# A nanobody against pyrimidine/purine nucleoside phosphorylase

The target, from Pelobacter propionicus: MSEFSNVTVIKKANIYFEGKVASHTVLFPDGTKKTLGIMQAGDYEFSTANAEVMEILSGTLEWQMKGECCWKTIGAGESFQIPADSVFLMKVPAVADYCCSYIQ

The starting nanobody (VHH): EVQLVESGGGLVQPGGSLRLSCAASGFTFKHWDFSWVRQAPGKGLEWIGRIFSSGSTAYNPSLKSLVTISRDNSKNTLYLQMNSLRAEDTATYYCARDVFSMFGPSLIWGQGTTVTVSS

A model of the two together, with the target as the first chain:
Amino acid sequence: MSEFSNVTVIKKANIYFEGKVASHTVLFPDGTKKTLGIMQAGDYEFSTANAEVMEILSGTLEWQMKGECCWKTIGAGESFQIPADSVFLMKVPAVADYCCSYIQ
Amino acid sequence: EVQLVESGGGLVQPGGSLRLSCAASGFTFKHWDFSWVRQAPGKGLEWIGRIFSSGSTAYNPSLKSLVTISRDNSKNTLYLQMNSLRAEDTATYYCARDVFSMFGPSLIWGQGTTVTVSS
Repeated sequence: MSEFSNVTVIKKANIYFEGKVASHTVLFPDGTKKTLGIMQAGDYEFSTANAEVMEILSGTLEWQMKGECCWKTIGAGESFQIPADSVFLMKVPAVADYCCSYIQ
Repeated sequence: EVQLVESGGGLVQPGGSLRLSCAASGFTFKHWDFSWVRQAPGKGLEWIGRIFSSGSTAYNPSLKSLVTISRDNSKNTLYLQMNSLRAEDTATYYCARDVFSMFGPSLIWGQGTTVTVSS
């Protein structure tokens, strides 16, 4: 679908959960950054300091804010937003591919 | 505003005990995991342990018999109990909120409280 051009990729990966989730940081000429990552099948708890947008590039998963009652399904081509200073959960039944950004 | 404020440091004799507190504000405390970390003068950071939102704990194996981490979600407060203190435990002690962001793991630090173990 899409590509990033004229960017800097940070060589050292962000590694979580003993390698089950991994991403690389991508720096844009305008000073913004995103991460491109892969999640293996699993259940995950993530959190935010700053608000983030999670775009699913391939795969399907469920997510919810911690403490809420109901899981939401999200698939390829869709995105969801997580507020700052929040904890969220994901159920990833099979490998998923994502791009994450900060909310502007 | 997210804040973590440590207290309870001071001078203690070898063999003594001390309980440190960390008061938190500005976020939903009960949902988060926290770490205690220390830094002795002229040394790097040493991880003491983590307490999960569930109340479960994980400790640095070299310190496990000497420390106990607890939390009181009704008071938004973390505690670090330290026993059988030695001169080598002299350090600044920090509480930290563990952040596991899609941009990588990080910590939100408190200001620190200093513990001096001396006779």

The site on the phosphorylase consists mostly of strands. The binder's CDR3 loop lies along target F46, S47 and T48 and extends toward target Y16, M54 and Y102, while CDR1 sits near target K66 and D85 to V87. Residues are numbered sequentially along each chain, without an antibody numbering scheme.

All structures and outcomes here are computed, and none comes from experiment. Each design is built on and compared with the current lead, initially the starting nanobody.

## The CDR3 tip and CDR1

Problem: Binder M102, in CDR3, sits among target F46, M54, F88, M90, Y98 and C100. What does M102L do?

Solution: Computed binding stays about level, and the current lead keeps methionine. Leucine reaches the same side chains except target M90, suggesting that this hydrophobic pocket accepts another nonpolar residue of similar size.

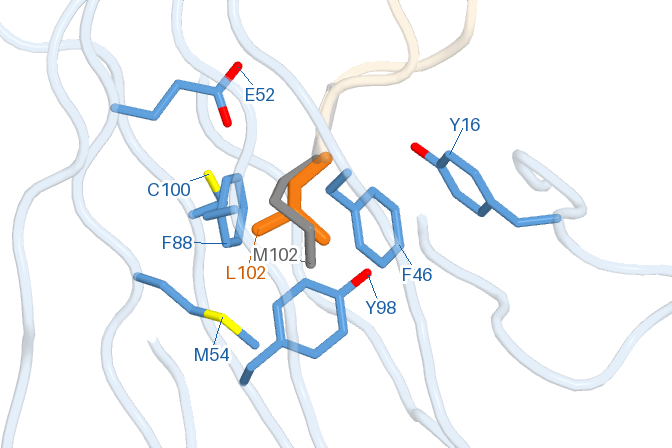
M102L is shown with the old side chain in gray, the new one in orange and target residues, including F46, M54 and F88, in blue. These views use one predicted model apiece and draw its polar contacts as dashes; the text counts only contacts that most of the models share.

Problem: Binder W32, in CDR1, rests against target S47, D85, S86 and V87. How does W32T fare?

Solution: Computed binding goes down sharply. Threonine makes no lasting contact, and binder H31 loses its backbone hydrogen bond to target K66. The small side chain probably cannot span the surface that tryptophan covers.

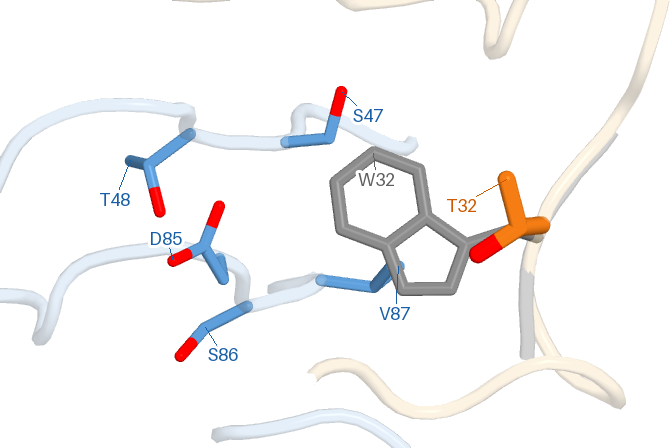
W32T is shown with target S47, D85, S86 and V87.

Problem: M102N replaces the binder methionine lying among target F46, M54 and F88. What follows?

Solution: Computed binding goes far down, and the binder cannot be placed reliably. With no contacts to inspect, a plausible explanation is the cost of burying a polar amide in a nonpolar pocket.

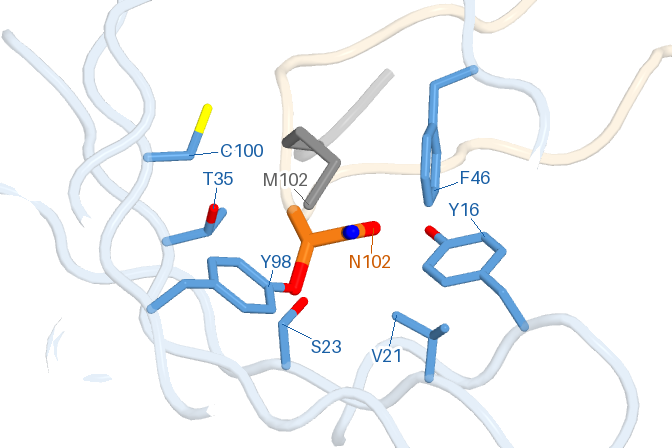
M102N appears with target Y16, F46, Y98 and C100.

Problem: Binder S101, in CDR3, hydrogen-bonds to target E52 and, through its backbone, to target Y16 and S47. What is the effect of S101F?

Solution: This substitution sends computed binding steeply down. The modelled complex is uncertain, but phenylalanine lacks the hydroxyl that suits target E52 and may be too bulky here.

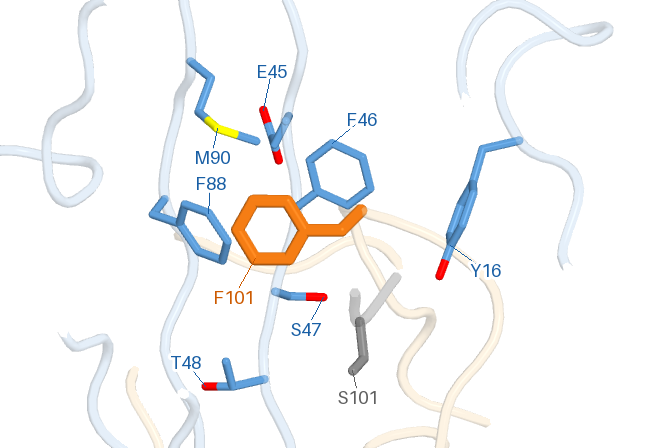
S101F is laid onto the earlier design's pose, near target Y16, F46 and S47.

## The base and body of CDR3

Problem: Binder D98, early in CDR3, only grazes target S47. What happens with D98Y?

Solution: Computed binding goes up, and this design becomes the current lead. Tyrosine also just brushes target S47, while binder V99 gains contact with target A49. The benefit may be indirect, with removal of the charge helping the loop settle.

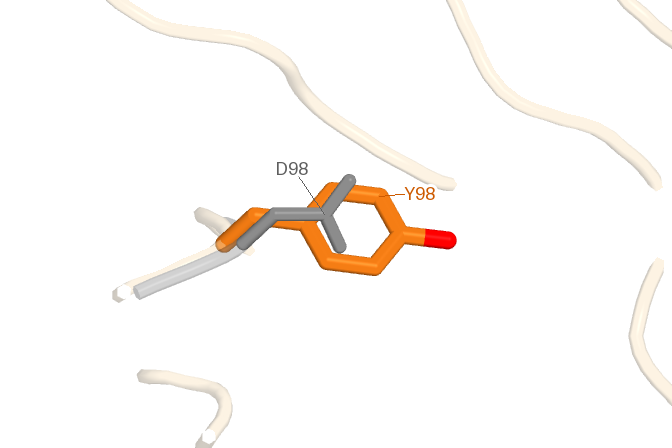
D98Y is shown with no target residue close enough to draw.

Problem: Binder R97, at the base of CDR3, forms a salt bridge with target D85. How does R97Y compare?

Solution: Down goes computed binding, by a wide margin. Tyrosine finds no stable partner on the target. Binder T28 and W32 gain hydrogen bonds to target D85, but these apparently cannot replace the charge pair.

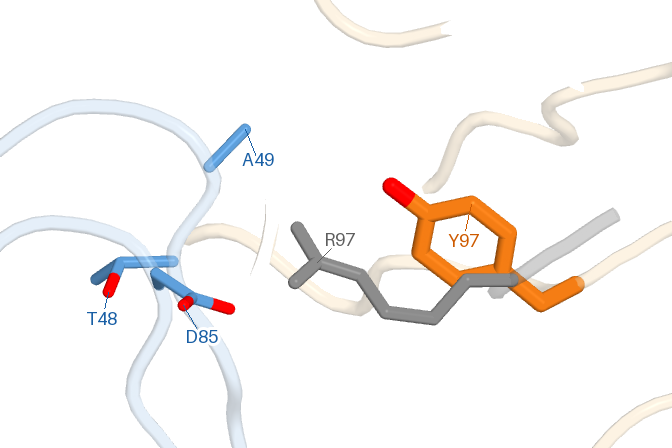
R97Y is shown with target T48, A49 and D85.

Problem: Binder F103, in CDR3, lies across target K33 to T35, E52 and C100 to Y102. What does F103L do?

Solution: Computed binding goes down heavily. Leucine gains a backbone hydrogen bond to target K33 but no longer packs against K33 or T35, and binder H31 loses its bond to target K66. This surface probably needs a broad ring to cover it.

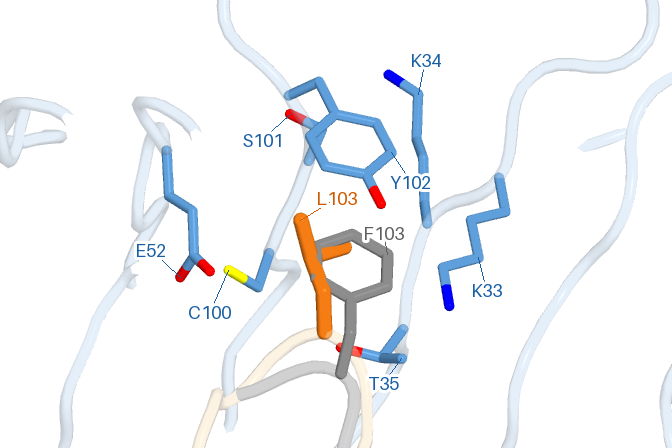
F103L appears with target K33, T35, E52 and Y102.

Problem: Binder W32 contacts target S47 and D85 to V87. Binder F100, in CDR3, touches target Y16, F17 and F46, and its backbone bonds to target S47. What comes of W32L with F100I?

Solution: Together they take computed binding far down. Isoleucine preserves the contacts at 100, whereas leucine merely skims target V87. The loss of tryptophan is the likelier cause, though neither substitution is tested alone.

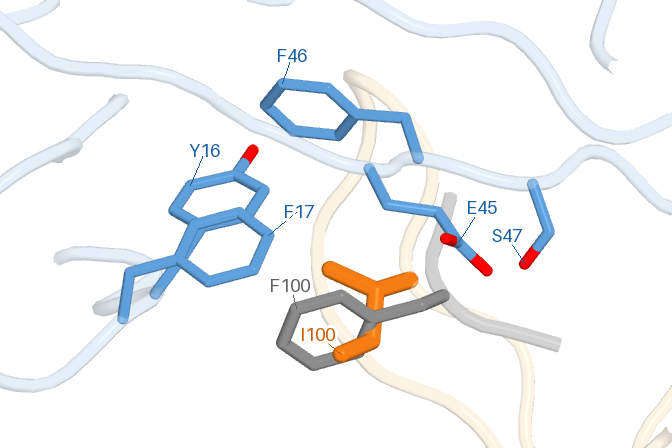
F100I is shown with target Y16, F17, F46 and S47.

Problem: In the current lead, binder S101 hydrogen-bonds to target E52 and, by its backbone, to target Y16. How does S101L fare?

Solution: Computed binding goes down a long way, and no dependable pose emerges. As with phenylalanine, added bulk and the missing hydroxyl are both plausible causes.

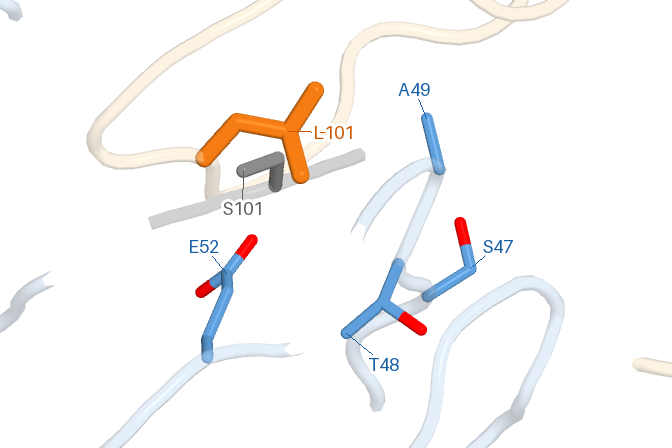
S101L appears with target S47, T48, A49 and E52.

## CDR1 and the central CDR3 residues

Problem: Binder W32 covers target S47 and D85 to V87, and binder V99, in CDR3, meets target T48 and A49. What do W32I and V99W do together?

Solution: Computed binding goes down markedly. The new tryptophan touches target S47, T48 and A49, but isoleucine has no persistent contact and binder H31 lets go of target K66. This resembles W32T, although V99W may share the blame.

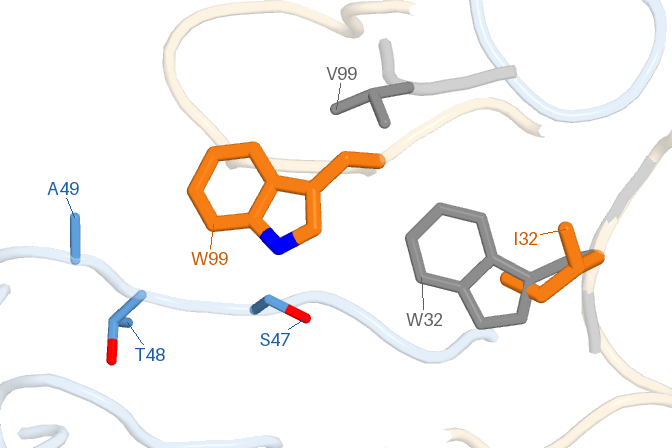
The V99W and W32I design is shown near target S47, T48 and A49, with the old binder laid onto the new pose.

Problem: F103Y adds a hydroxyl to the binder ring that contacts target K33 to T35, E52 and C100 to Y102. What is the result?

Solution: The change drives computed binding far down. Tyrosine hydrogen-bonds to the backbone of target K33 but loses packing against target K34, T35 and E52. Accommodating the hydroxyl may pull the ring out of position.

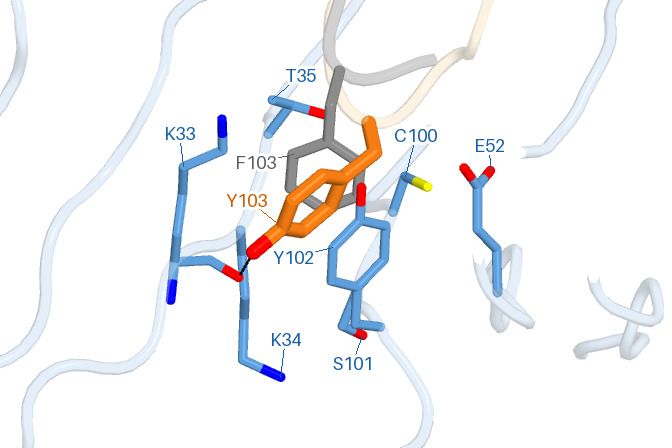
F103Y is shown with target K33, K34, T35 and E52.

Problem: F103I puts a branched side chain where binder F103 meets the target strands carrying K34 and Y102. How does it compare?

Solution: Again computed binding goes sharply down. Isoleucine keeps most neighbours but loses target T35, and binder V2 and W32 lose contact with target D85. Hydrophobicity alone seems insufficient at 103 without phenylalanine's flat shape.

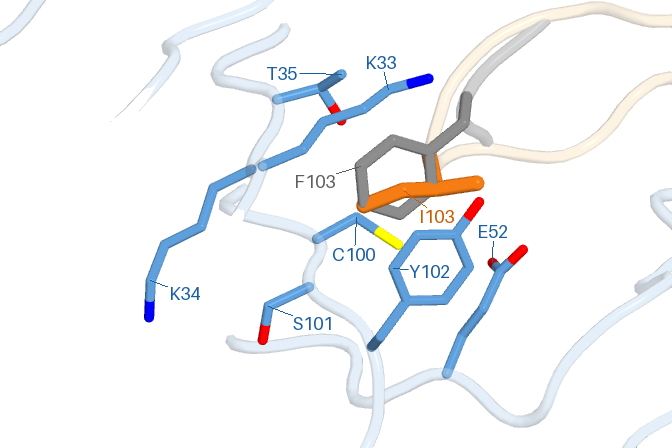
F103I appears with target K34, T35, C100 and Y102.

Problem: Binder M102 occupies the pocket lined by target F46, M54, F88, M90, Y98 and C100. What happens with M102F?

Solution: Computed binding is essentially unchanged, so methionine stays. Phenylalanine touches the same lining. Alongside the leucine and asparagine designs, this suggests that nonpolar character matters more here than exact shape.

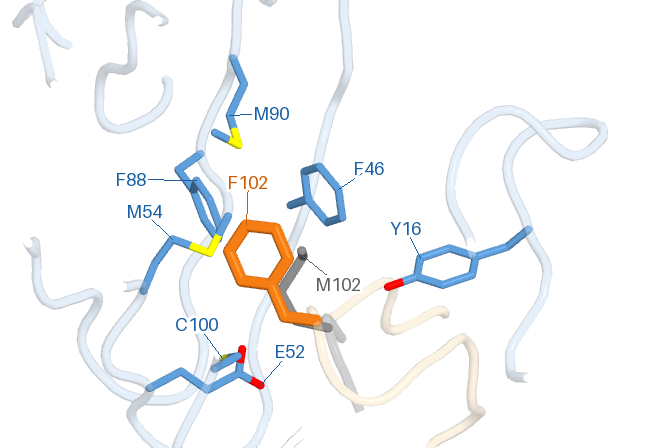
M102F is shown with target F46, M54, F88 and M90.

Problem: In CDR1, binder H31 touches target K66 and V87, with a backbone bond to K66, while binder W32 spans target S47 and D85 to V87. What follows from H31S plus W32H?

Solution: Computed binding goes down. Both new residues contact only target V87. Their smaller side chains probably cover too little of the patch, but the two effects cannot be separated.

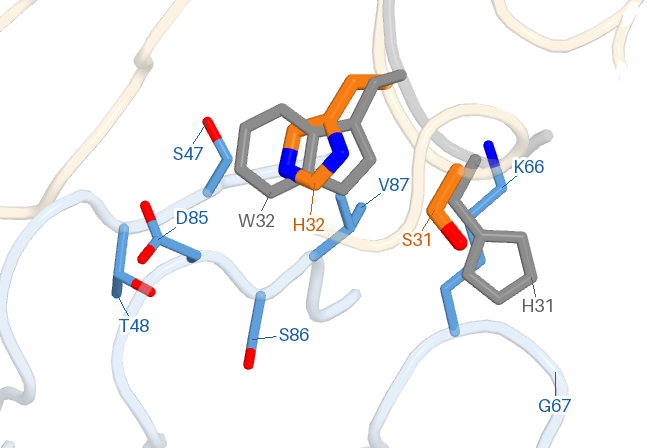
W32H and H31S appear with target S47, K66, D85 and V87.

## CDR3 along target F46 to A49

Problem: Binder F100 leans against target Y16, F17 and F46, its backbone bonded to target S47. What does F100L do?

Solution: Computed binding goes up, and F100L joins D98Y in the current lead. Leucine has the same partners and backbone bonds, so the contacts do not explain the gain.

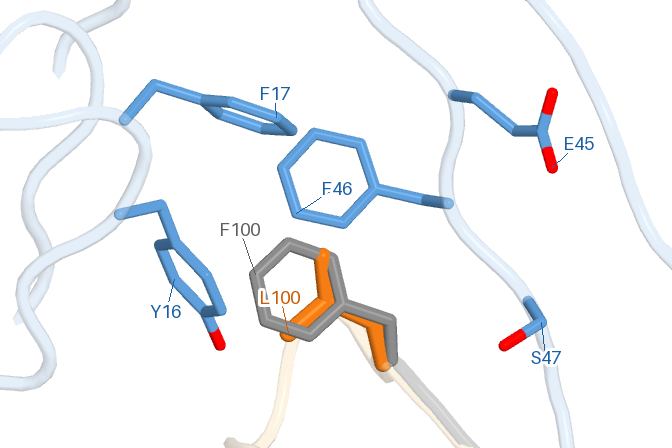
F100L is shown with target Y16, F17, F46 and S47.

Problem: R97Q puts a polar amide in place of the binder arginine paired with target D85. How does this design fare?

Solution: Computed binding goes down steeply. Glutamine does not hold on to the target, though binder T28 and W32 again pick up hydrogen bonds to target D85. The missing positive charge is the likely cause.

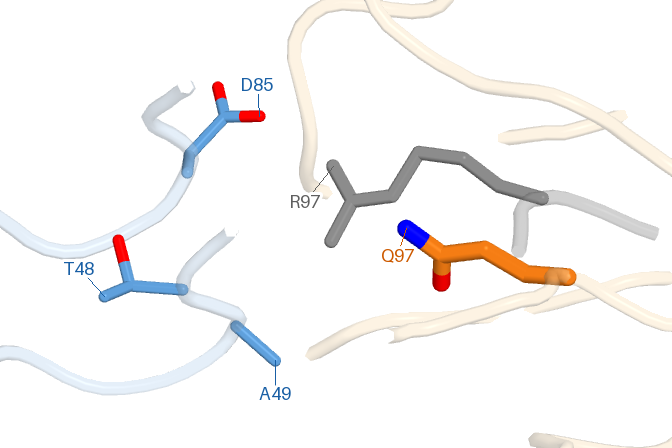
R97Q appears with target T48, A49 and D85.

Problem: Binder T28, in CDR1, has no consistent target contact, and binder Y98 only brushes target S47. What comes of T28V with Y98I?

Solution: The pair moves computed binding up, and both enter the current lead. Valine stays clear of the target, isoleucine still grazes target S47, and binder M102 loses a backbone bond to target Y16. These contacts leave the gain unexplained, and neither substitution can be credited alone.

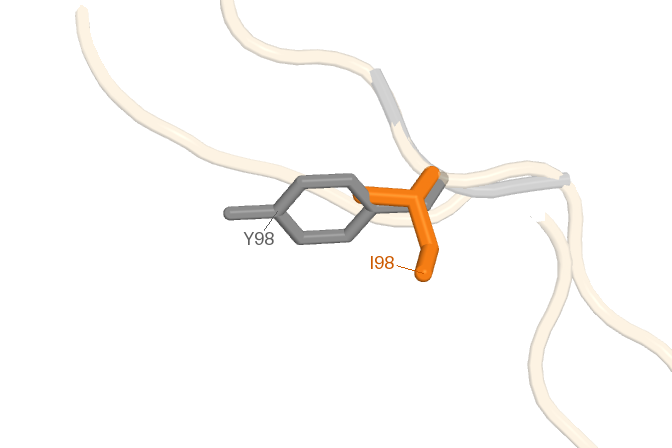
Y98I is shown with no target residue near enough to draw.

Problem: Binder R97 still makes its salt bridge to target D85. What is the effect of R97T?

Solution: Computed binding goes far down. Threonine makes no sustained target contact, while binder V99 gains one with target S47. As with tyrosine and glutamine, the lost salt bridge probably accounts for the drop.

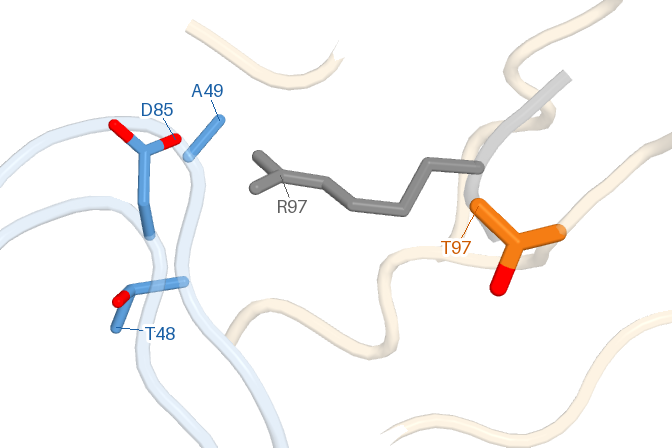
R97T is shown with target T48, A49 and D85.

Problem: Binder L100 touches target Y16, F17 and F46 and bonds through its backbone to target S47. What happens with L100Q?

Solution: Computed binding holds about steady, and leucine stays. Glutamine loses target Y16 and F17 but retains F46 and the bonds to S47, suggesting that the backbone does much of the work here.

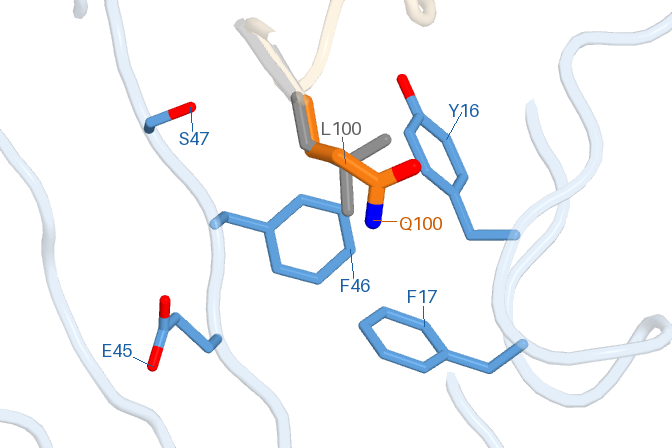
L100Q appears with target Y16, F17, F46 and S47.

## The whole interface

The best design carries T28V, D98I and F100L relative to the start, and its computed binding is far higher.

Its sequence: EVQLVESGGGLVQPGGSLRLSCAASGFVFKHWDFSWVRQAPGKGLEWIGRIFSSGSTAYNPSLKSLVTISRDNSKNTLYLQMNSLRAEDTATYYCARIVLSMFGPSLIWGQGTTVTVSS

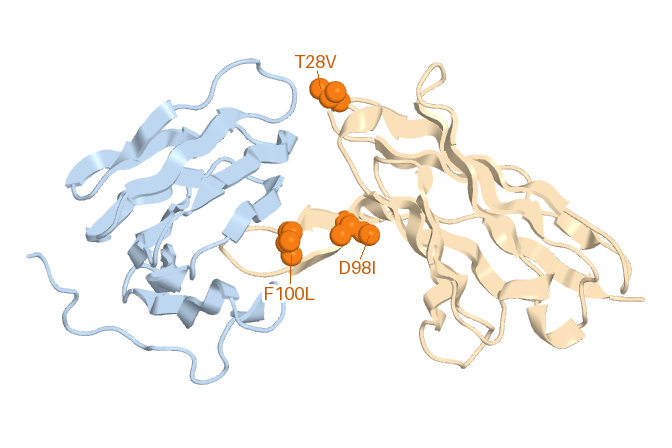
The final complex has the target in pale blue and the binder in pale orange, with side chains that differ from the start as orange spheres.

The predictions favor an interface carried by binder W32, R97 and S101 to F103. They call for tryptophan at 32 to cover target S47 and D85 to V87, arginine at 97 to pair with target D85, and a small, hydrogen-bonding serine at 101 beside target E52. Binder position 102 needs a nonpolar side chain, with methionine, leucine and phenylalanine about equal, whereas 103 strongly prefers phenylalanine.

Other binder positions offer more freedom. At 100, leucine is favored over phenylalanine and glutamine does about as well as leucine, all keeping the backbone bonds to target S47. At 98, tyrosine is favored over aspartate, and isoleucine combined with valine at 28 ranks higher still.

For predicted binding, the binder changes to avoid are shrinking W32, removing the charge of R97, putting a bulky hydrophobic residue at 101 or a small polar one at 102, and either replacing the F103 ring or adding a hydroxyl to it.